# An antibody Fv at the surface of a bacterial beta flower domain

The starting design was an antibody Fv whose heavy chain (HC) and light chain (LC) sat together against a bacterial 4-fold beta flower domain-containing protein. All structures were computed, and every effect on binding reflects a prediction model's assessment of the interface, not a measurement.

Target sequence: MRLVHLHLKRSVMSNELNPFPENEITPFYDSSGHALFYLHSDGKYFYHYDGTPIAYLYNHQCIISYLGQYLGWLHNGSIIDYKNGRYAFFTSHSSDGVSRPGRKSKPSRSSRQSRPAESSRMSRPSRPSRSSGWSENSNMTFFPNY

Starting design: VH: QVQLQQSDAELVKPGASVKISCKASGYTFTQHEMHWAKQKPEQGLEWIGYIDPEFDNTKYNEKFKGKATLTADKSSSTAYMQLNSLTSEDSAVYFCKRQHPAHWGQGTTLTVSS VL: DIQMTQSPASLSVSVGETVTITCRASENIRGLVAWYQQKQGKSPQLLVYAASKLADGVPSRFSGSGSGTQYSLKINSLQSEDFGSYYCQHGLGSPYTFGGGTRLEIK

Structure prediction before any mutation:
């Protein structure tokens, strides 16, 4: 009886949580299917394939720049752009939403550079309505520090 | 207009605990971190920590771990700081501060007297 | 921890003078510095954020500048209401420490 109640509560909240396996690299693809960056196997830190640290995952769901800006949030394995509510990037774990291209071959990963200190986070914007379609920022301009 | 209204001054004995409140109005409470600072009379400011009211995430200055506990109540738009095991070194004015852009509460004076 | 060394600790000046207060960070803080004014018995109020951006309602005689480890708050043509204490605070990495403060007094 209590087990069924706890299970239902957990399942209601799952679509915005990090769905990515621990101890695996998760590539992120732009609207054309190019792998631009990845989530490191710690499930927290994003790197460009050239090794540059570009952002981190806050509360298992929000993408934050090292300057403290809220850049996007996870939805069903994809990144939604805070600026416009559109899809910025997808993964092999993405489901529903925008029509996704085929994933192209991943680049070789360069050695990771040291992460900068995290700024105090800026005010969290109100989320725009999520919509079908690709963000015009489905490229590295999504990350202000890159 | 942003307003942070803190609870009234406290006079307490050593070993007690207090809970200072900070009621926010004029903005969306869950969209901003709430920070806390300590100021002894005629002295500088010390950063205590913050709470993110959206997620109940906290971060503490190591100096204040175990001394301060930060909480928030979304339904009343109120942040709280509990200070435990009080000593005379805890006598100070305590401020809440909204982050980005910063806005300060009026301060709560705590006097710990034996 | 990043230390913020603020100078001078106190300053006695006349109305109409120009004042500069400095903060030196122990490491590069990338312009992530705020400046506050605190009048006697009052809470601090934001003057400048992100090193050089004036907060709403702050008179243009206040300005902030700097980069890397060196930052300054400048008050042109000091007014009688500008007396009080001034603090810097960095925003790069917890703990978000304050400078030691500058007490500004009328000569």
């Amino acid at each position: 009886m209590r087990l069924v109640h706890l299970h239902l509560k957990r399942s209601v909240m799952s679509n915005e949580l990090n769905p990515f396996p621990e101890n695996e690299i998760t590539p992120f693809y732009d609207s054309s299917g190019h792998a631009l960056f990845y989530l490191h196997s710690d499930g927290k830190y994003f790197y460009h394939y050239d090794g540059t640290p570009i952002a981190y995952l806050y509360n298992h769901q929000c993408i934050i720049s090292y300057l403290g800006q809220y850049l996007g949030w996870l939805h069903n394995g994809s990144i939604i752009d805070y600026k416009n509510g559109r899809y910025a990037f997808f993964t092999s774990h993405s489901s529903d939403g925008v029509s996704r291209p085929g994933r192209k071959s991943k680049p070789s990963r360069s050695s990771r550079q040291s992460r900068p200190a995290e700024s105090s986070r800026m005010s969290r914007p109100s989320r725009p309505s999520r919509s079908s379609g690709w963000s015009e920022n489905s490229n590295m301009t999504f990350f202000p520090n890159y | 207009q942003v307003q942070l209204q803190q609870s009234d001054a406290e006079l307490v004995k050593p070993g007690a605990s207090v809970k200072i409140s900070c009621k926010a109005s004029g903005y969306t409470f869950t969209q901003h971190e709430m920070h806390w600072a300590k100021q002894k009379p005629e002295q500088g400011l010390e950063w205590i920590g913050y709470i993110d009211p959206e997620f109940d995430n906290t971060k503490y200055n190591e100096k204040f771990k175990g001394k301060a506990t930060l909480t928030a109540d979304k339904s009343s738009s109120t942040a709280y700081m509990q200070l435990n095991s009080l000593t005379s070194e805890d006598s100070a004015v305590y401020f809440c501060k909204r982050q980005h852009p910063a806005h300060w509460g009026q301060g709560t004076t705590l006097t710990v007297s034996s | 921890d990043i230390q913020m060394t603020q100078s001078p600790a106190s300053l006695s000046v006349s109305v109409g003078e120009t004042v500069t207060i400095t903060c030196r960070a122990s490491e590069n803080i990338r312009g992530l510095v705020a400046w506050y004014q605190q009048k006697q018995g009052k809470s601090p109020q934001l003057l400048v954020y992100a090193a050089s951006k004036l907060a709403d309602g702050v008179p243009s005689r206040f300005s902030g500048s700097g980069s890397g480890t060196q930052y300054s708050l400048k008050i042109n043509s000091l007014q009688s209401e500008d007396f009080g204490s001034y603090y810097c605070q960095h925003g790069l990495g917890s703990p978000y420490t304050f400078g030691g403060g500058t007490r500004l007094e009328i000569k």

Numbering is sequential along each chain. Binder residues are marked HC or LC, and unmarked residues belong to the target.

The Fv lay along a serine- and arginine-rich target loop, from Ala117 to Ser126. LC CDR3 met its beginning, HC CDR3 its middle and HC CDR1 its end. HC CDR2 touched both this loop and a neighboring patch formed by Tyr58, Asn59 and Gln61. Each candidate was made from, and compared with, the best design so far, called the baseline.

## HC CDR2 and the arginines of the loop

The replacement HC Glu54Tyr, in CDR2, was predicted to be beneficial. The glutamate had rested against Arg124 and formed a salt bridge with it, whereas the tyrosine kept only the packing. An aromatic ring can lie against arginine's flat, charged end, which may have outweighed the lost charge pair. This candidate became the baseline.

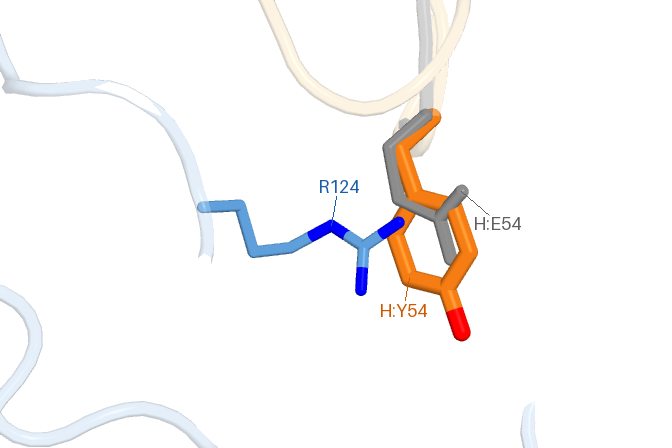
HC Glu54Tyr beside Arg124, with the old side chain gray, the new one orange and target residues blue. Only one of the repeated predictions is pictured each time, with dashes for its possible hydrogen bonds; the text follows the consensus of the predictions, so the two can differ.

HC Phe55Ile gave a large predicted loss. In the baseline, the phenylalanine lay across Tyr58, Asn59, Gln61 and Cys62; with isoleucine, the Fv could not be placed reliably. Hydrophobicity alone seemed insufficient, perhaps because a branched side chain cannot cover this patch as a ring does.

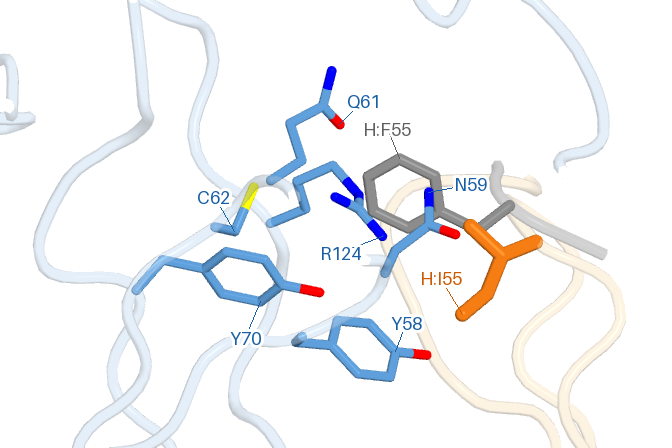
HC Phe55Ile with Tyr58, Asn59, Gln61 and Cys62.

Together, HC Phe55Gln and HC Asn57Phe were computed to be strongly unfavorable. HC Asn57 had leaned on Tyr58 and hydrogen-bonded to it and to Asn59. The pair moved the ring along CDR2 and removed that amide, leaving no dependable pose. Their separate effects were unresolved.

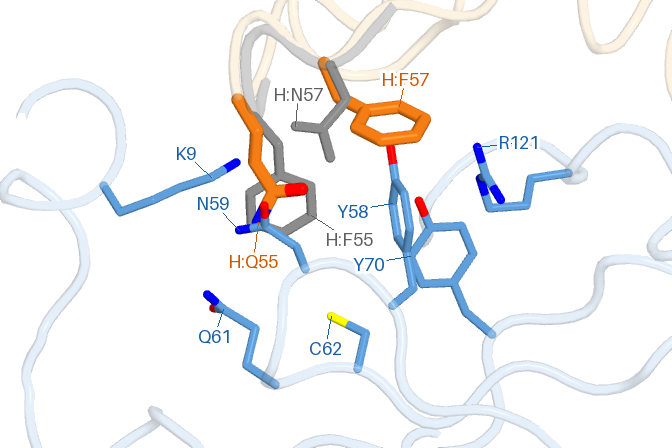
HC Phe55Gln and HC Asn57Phe near Tyr58, Asn59 and Gln61, with the variant laid onto the earlier pose.

With HC Glu33Ser, in CDR1, computed binding went down sharply. The glutamate had formed a salt bridge with Arg121, which a short, uncharged serine cannot reproduce. The complex became uncertain, suggesting that this charge pair anchored the loop.

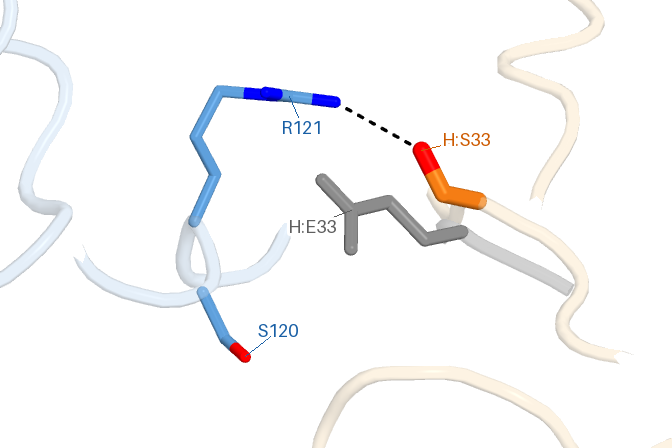
HC Glu33Ser with Ser120 and Arg121.

The candidate combining HC Tyr54Arg and LC Tyr96Val was far inferior by the score. The former put a positive charge where the ring had met Arg124. The latter, in CDR3, removed a tyrosine that had touched Ser120 and hydrogen-bonded to its backbone. No trustworthy pose emerged, and either repulsion or lost contact could have been responsible.

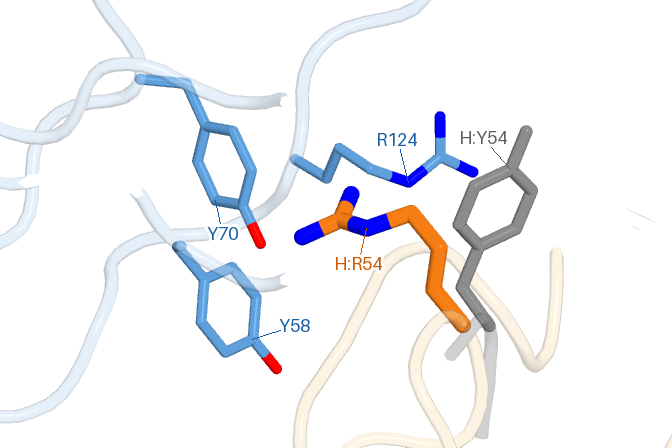
HC Tyr54Arg near Tyr58, Tyr70 and Arg124, with the variant laid onto the earlier pose.

## Around Ser120, Tyr58 and Arg124

LC Gly91Tyr, in CDR3, brought a predicted gain and entered the baseline. Both glycine and tyrosine made a main-chain hydrogen bond with the backbone of Ser120, so the contacts did not explain the difference. Replacing a flexible glycine may have steadied the binder's loop.

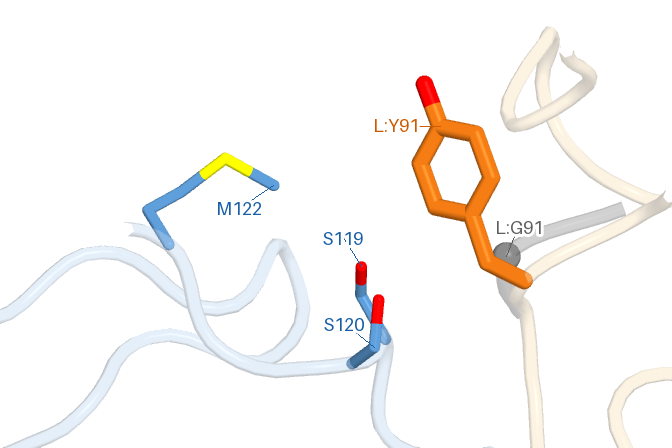
LC Gly91Tyr with Ser119, Ser120 and Met122.

HC Asp52Trp was predicted to be highly deleterious. The small CDR2 aspartate had hydrogen-bonded to Tyr58, and with tryptophan the Fv found no convincing position. The bulky indole probably crowded the site as well as removing the acceptor.

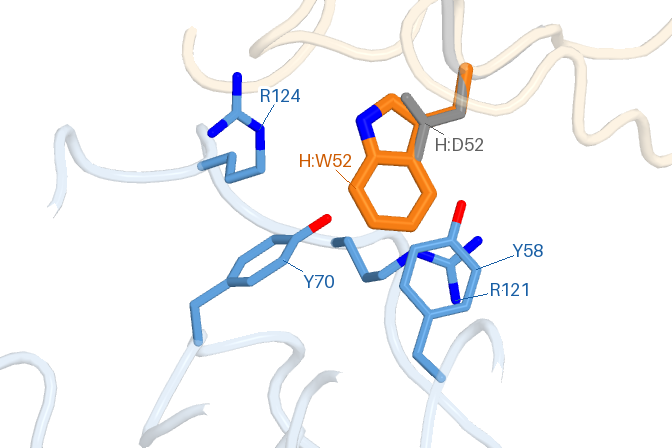
HC Asp52Trp among Tyr58, Tyr70, Arg121 and Arg124, with the variant laid onto the earlier pose.

HC Thr30Asp, in CDR1, was predicted to be neutral and was not retained. The main-chain hydrogen bond to Arg124 persisted, and the aspartate added a salt bridge to the same residue. As at HC 54, pairing a charge with Arg124 offered no evident advantage, possibly because water competed for it.

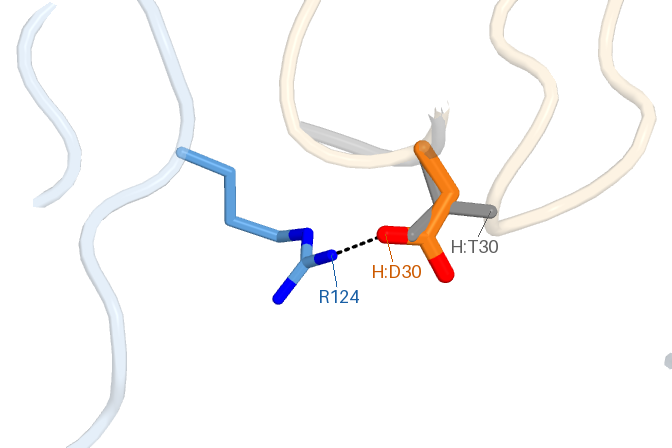
HC Thr30Asp beside Arg124.

Computed binding went down with HC His100Ile, in CDR3. The histidine had hydrogen-bonded to Ser120 and packed against Met122, while the isoleucine only grazed Ser120 through Ser123. Ser120 gained a hydrogen bond from HC Glu33 and contact with LC Tyr91, but these apparently did not make up for the polar ring.

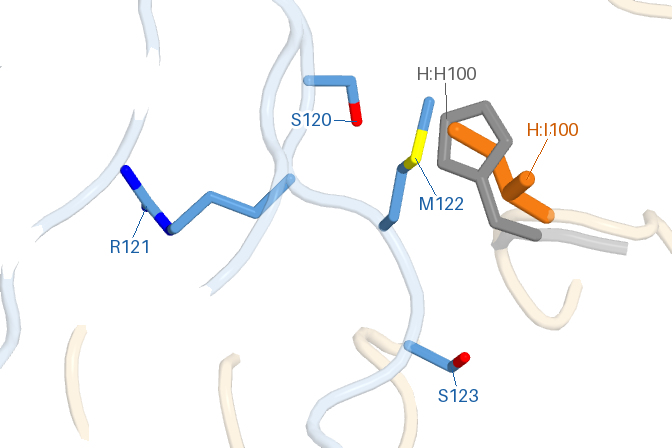
HC His100Ile along Ser120, Arg121, Met122 and Ser123.

## The LC at Ser119 and the HC at Arg121

The paired replacements LC Leu32Gln, in CDR1, and LC Leu92Asn, in CDR3, were computed to be favorable. The glutamine kept the leucine's contacts with Leu67 and Ser119. At LC 92, packing on Ala117 gave way to main-chain hydrogen bonding with Ser119. LC Arg30 now lay against Leu67 and bonded to Ser119 and the Ala117 backbone, while LC Gly93 lost its backbone bond to Glu118.

Polar residues seemed to suit this serine-rich stretch, although neither replacement could be credited alone. Both joined the baseline.

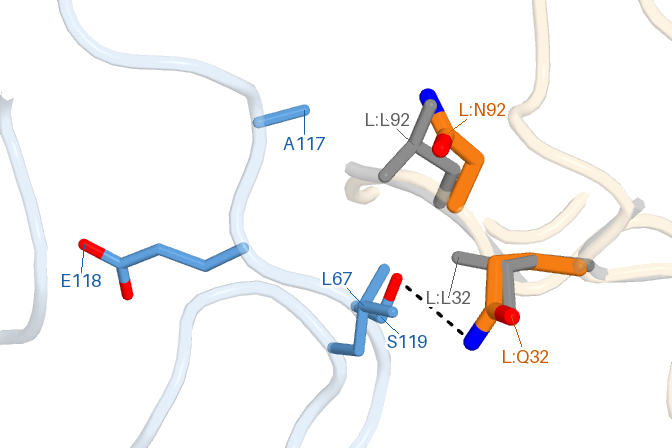
LC Leu92Asn and LC Leu32Gln with Leu67, Ala117, Glu118 and Ser119.

LC Arg30Thr with LC Tyr91Trp produced a predicted loss. The short threonine kept none of the arginine's contacts with Leu67, Ala117 and Ser119. The tryptophan retained the backbone bond to Ser120 and packed against it, but lacked the main-chain bond to Ser119 that the tyrosine had by then acquired.

LC Asn92 also lost its bond to the Ser119 backbone, LC Gln32 left Leu67, and HC Gln99 no longer packed on Ser120. This general loosening plausibly explained the result, whichever replacement caused it.

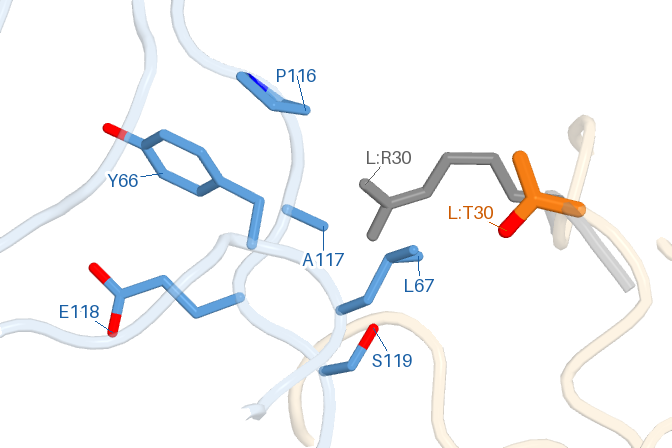
LC Arg30Thr near Leu67, Ala117 and Ser119.

HC Glu33Asn was inferior to the baseline by the score. The salt bridge to Arg121 dwindled to a glancing contact, and LC Tyr91 lost its bond to Ser119. As with serine, a neutral polar group appeared unable to stand in for the carboxylate.

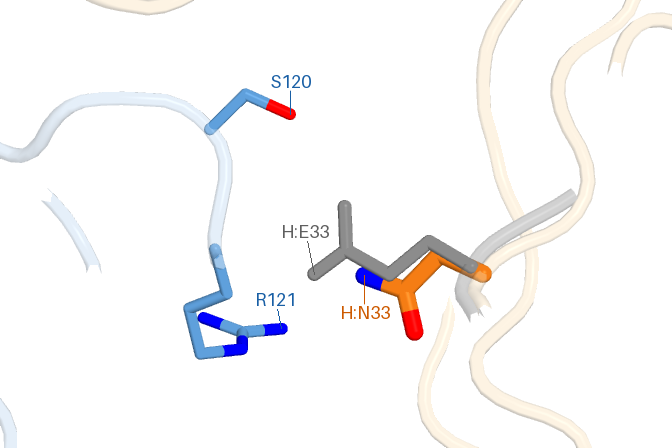
HC Glu33Asn with Ser120 and Arg121.

Restoring leucine through LC Gln32Leu while introducing LC Gly93Tyr was computed to be unfavorable. The leucine touched Leu67 but no longer Ser119, and the tyrosine packed against Ala117, which the glycine had only brushed. LC Arg30 gave up Leu67 and Ser119 for a bond to the Tyr66 backbone, and LC Tyr91 also released Ser119. The added packing seemed a poor exchange for these contacts.

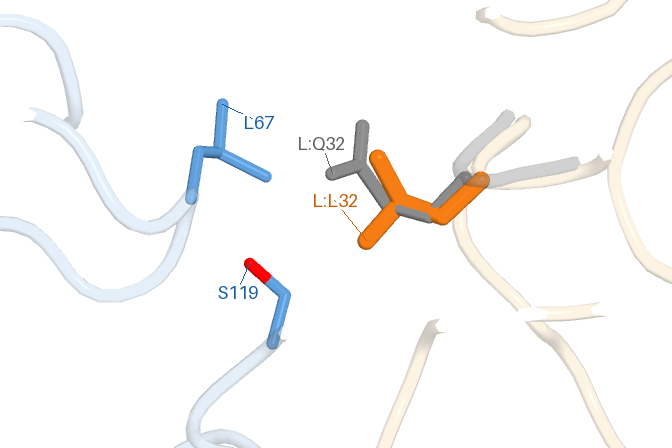
LC Gln32Leu with Leu67 and Ser119.

## The Tyr58 patch and the arginine contacts

HC Phe55Gly together with LC Asn92Val led to a large predicted loss. The glycine left the phenylalanine's patch uncovered, apart from a faint contact with Asn59. The valine merely skimmed Ala117 through Ser119, and LC 30, 91 and 92 all lost their bonds to Ser119.

New hydrogen bonds joined HC Thr30 to Arg124, HC Tyr54 to Gln61 and LC Gly93 to Glu118. They apparently could not offset the disruption of both regions.

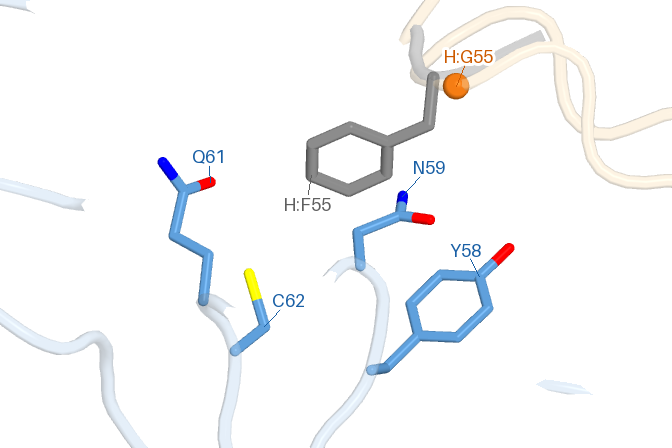
HC Phe55Gly with Tyr58, Asn59, Gln61 and Cys62.

The charge reversal HC Glu33Arg was predicted to be severely deleterious. The Fv adopted a different pose, in which the arginine bonded to the Thr141 backbone and lay near the similarly charged Lys83. Repulsion from Arg121, the glutamate's former partner, may have displaced it.

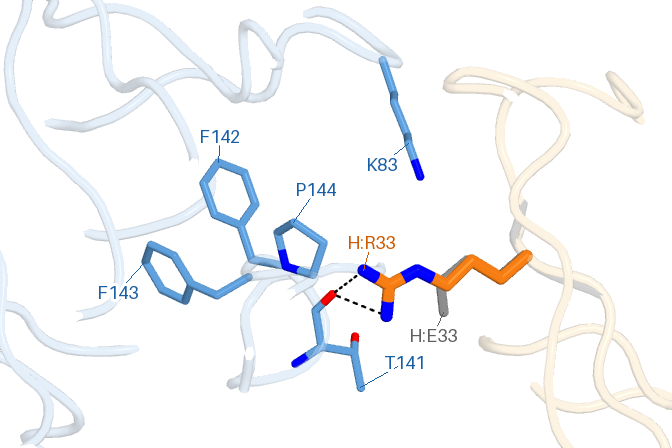
HC Glu33Arg near Lys83 and Thr141, with the old binder laid onto the new pose.

When HC Tyr54Ile was combined with LC Gln32Glu, computed binding went down steeply. The isoleucine abandoned Arg124 and scarcely reached Gln61 and Arg127. The glutamate left Leu67 and Ser119 to pack on Ser120 and engage Arg121 through a salt bridge and a bond to its backbone. HC Gln31 lost its packing on Arg124, and HC Phe55 its contact with Cys62. The target loop seemed to have shifted, though neither replacement could be singled out.

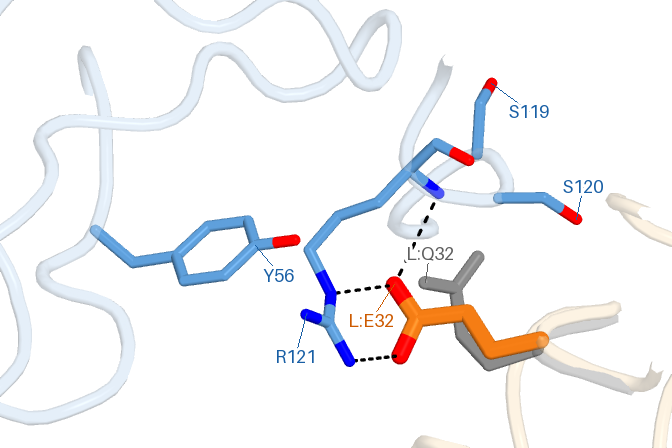
LC Gln32Glu near Ser119, Ser120 and Arg121, with the old binder laid onto the new pose.

## The interface as a whole

The best design carried HC Glu54Tyr, LC Leu32Gln, LC Gly91Tyr and LC Leu92Asn. Its interface was modelled with confidence, and its predicted binding was far better than that of the starting design.

Final design: VH: QVQLQQSDAELVKPGASVKISCKASGYTFTQHEMHWAKQKPEQGLEWIGYIDPYFDNTKYNEKFKGKATLTADKSSSTAYMQLNSLTSEDSAVYFCKRQHPAHWGQGTTLTVSS VL: DIQMTQSPASLSVSVGETVTITCRASENIRGQVAWYQQKQGKSPQLLVYAASKLADGVPSRFSGSGSGTQYSLKINSLQSEDFGSYYCQHYNGSPYTFGGGTRLEIK

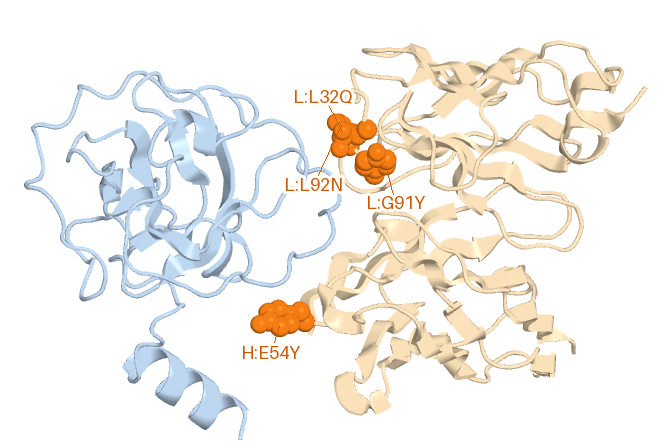
The final complex, with the target pale blue, the binder pale orange and side chains that differ from the start as orange spheres.

The predictions favored different chemistry at the two target arginines: a carboxylate at HC 33 for Arg121, but tyrosine at HC 54 for Arg124. At the Tyr58 patch, they favored an aromatic ring at HC 55 and a small acceptor at HC 52. Ser120 and Met122 were better served by a polar ring at HC 100, and tyrosine was preferred to glycine at LC 91.

Around Ser119, the favored arrangement was a long arginine at LC 30 with neutral amides at LC 32 and LC 92. This evidence came only from paired replacements, as did the support for HC Asn57 and LC Tyr96.

The predictions argued against neutralizing or reversing the charge at HC 33, removing the ring at HC 55, adding bulk at HC 52 and trading hydrogen bonds to Ser119 or Ser120 for nonpolar contact. A new salt bridge was not in itself enough to improve computed binding.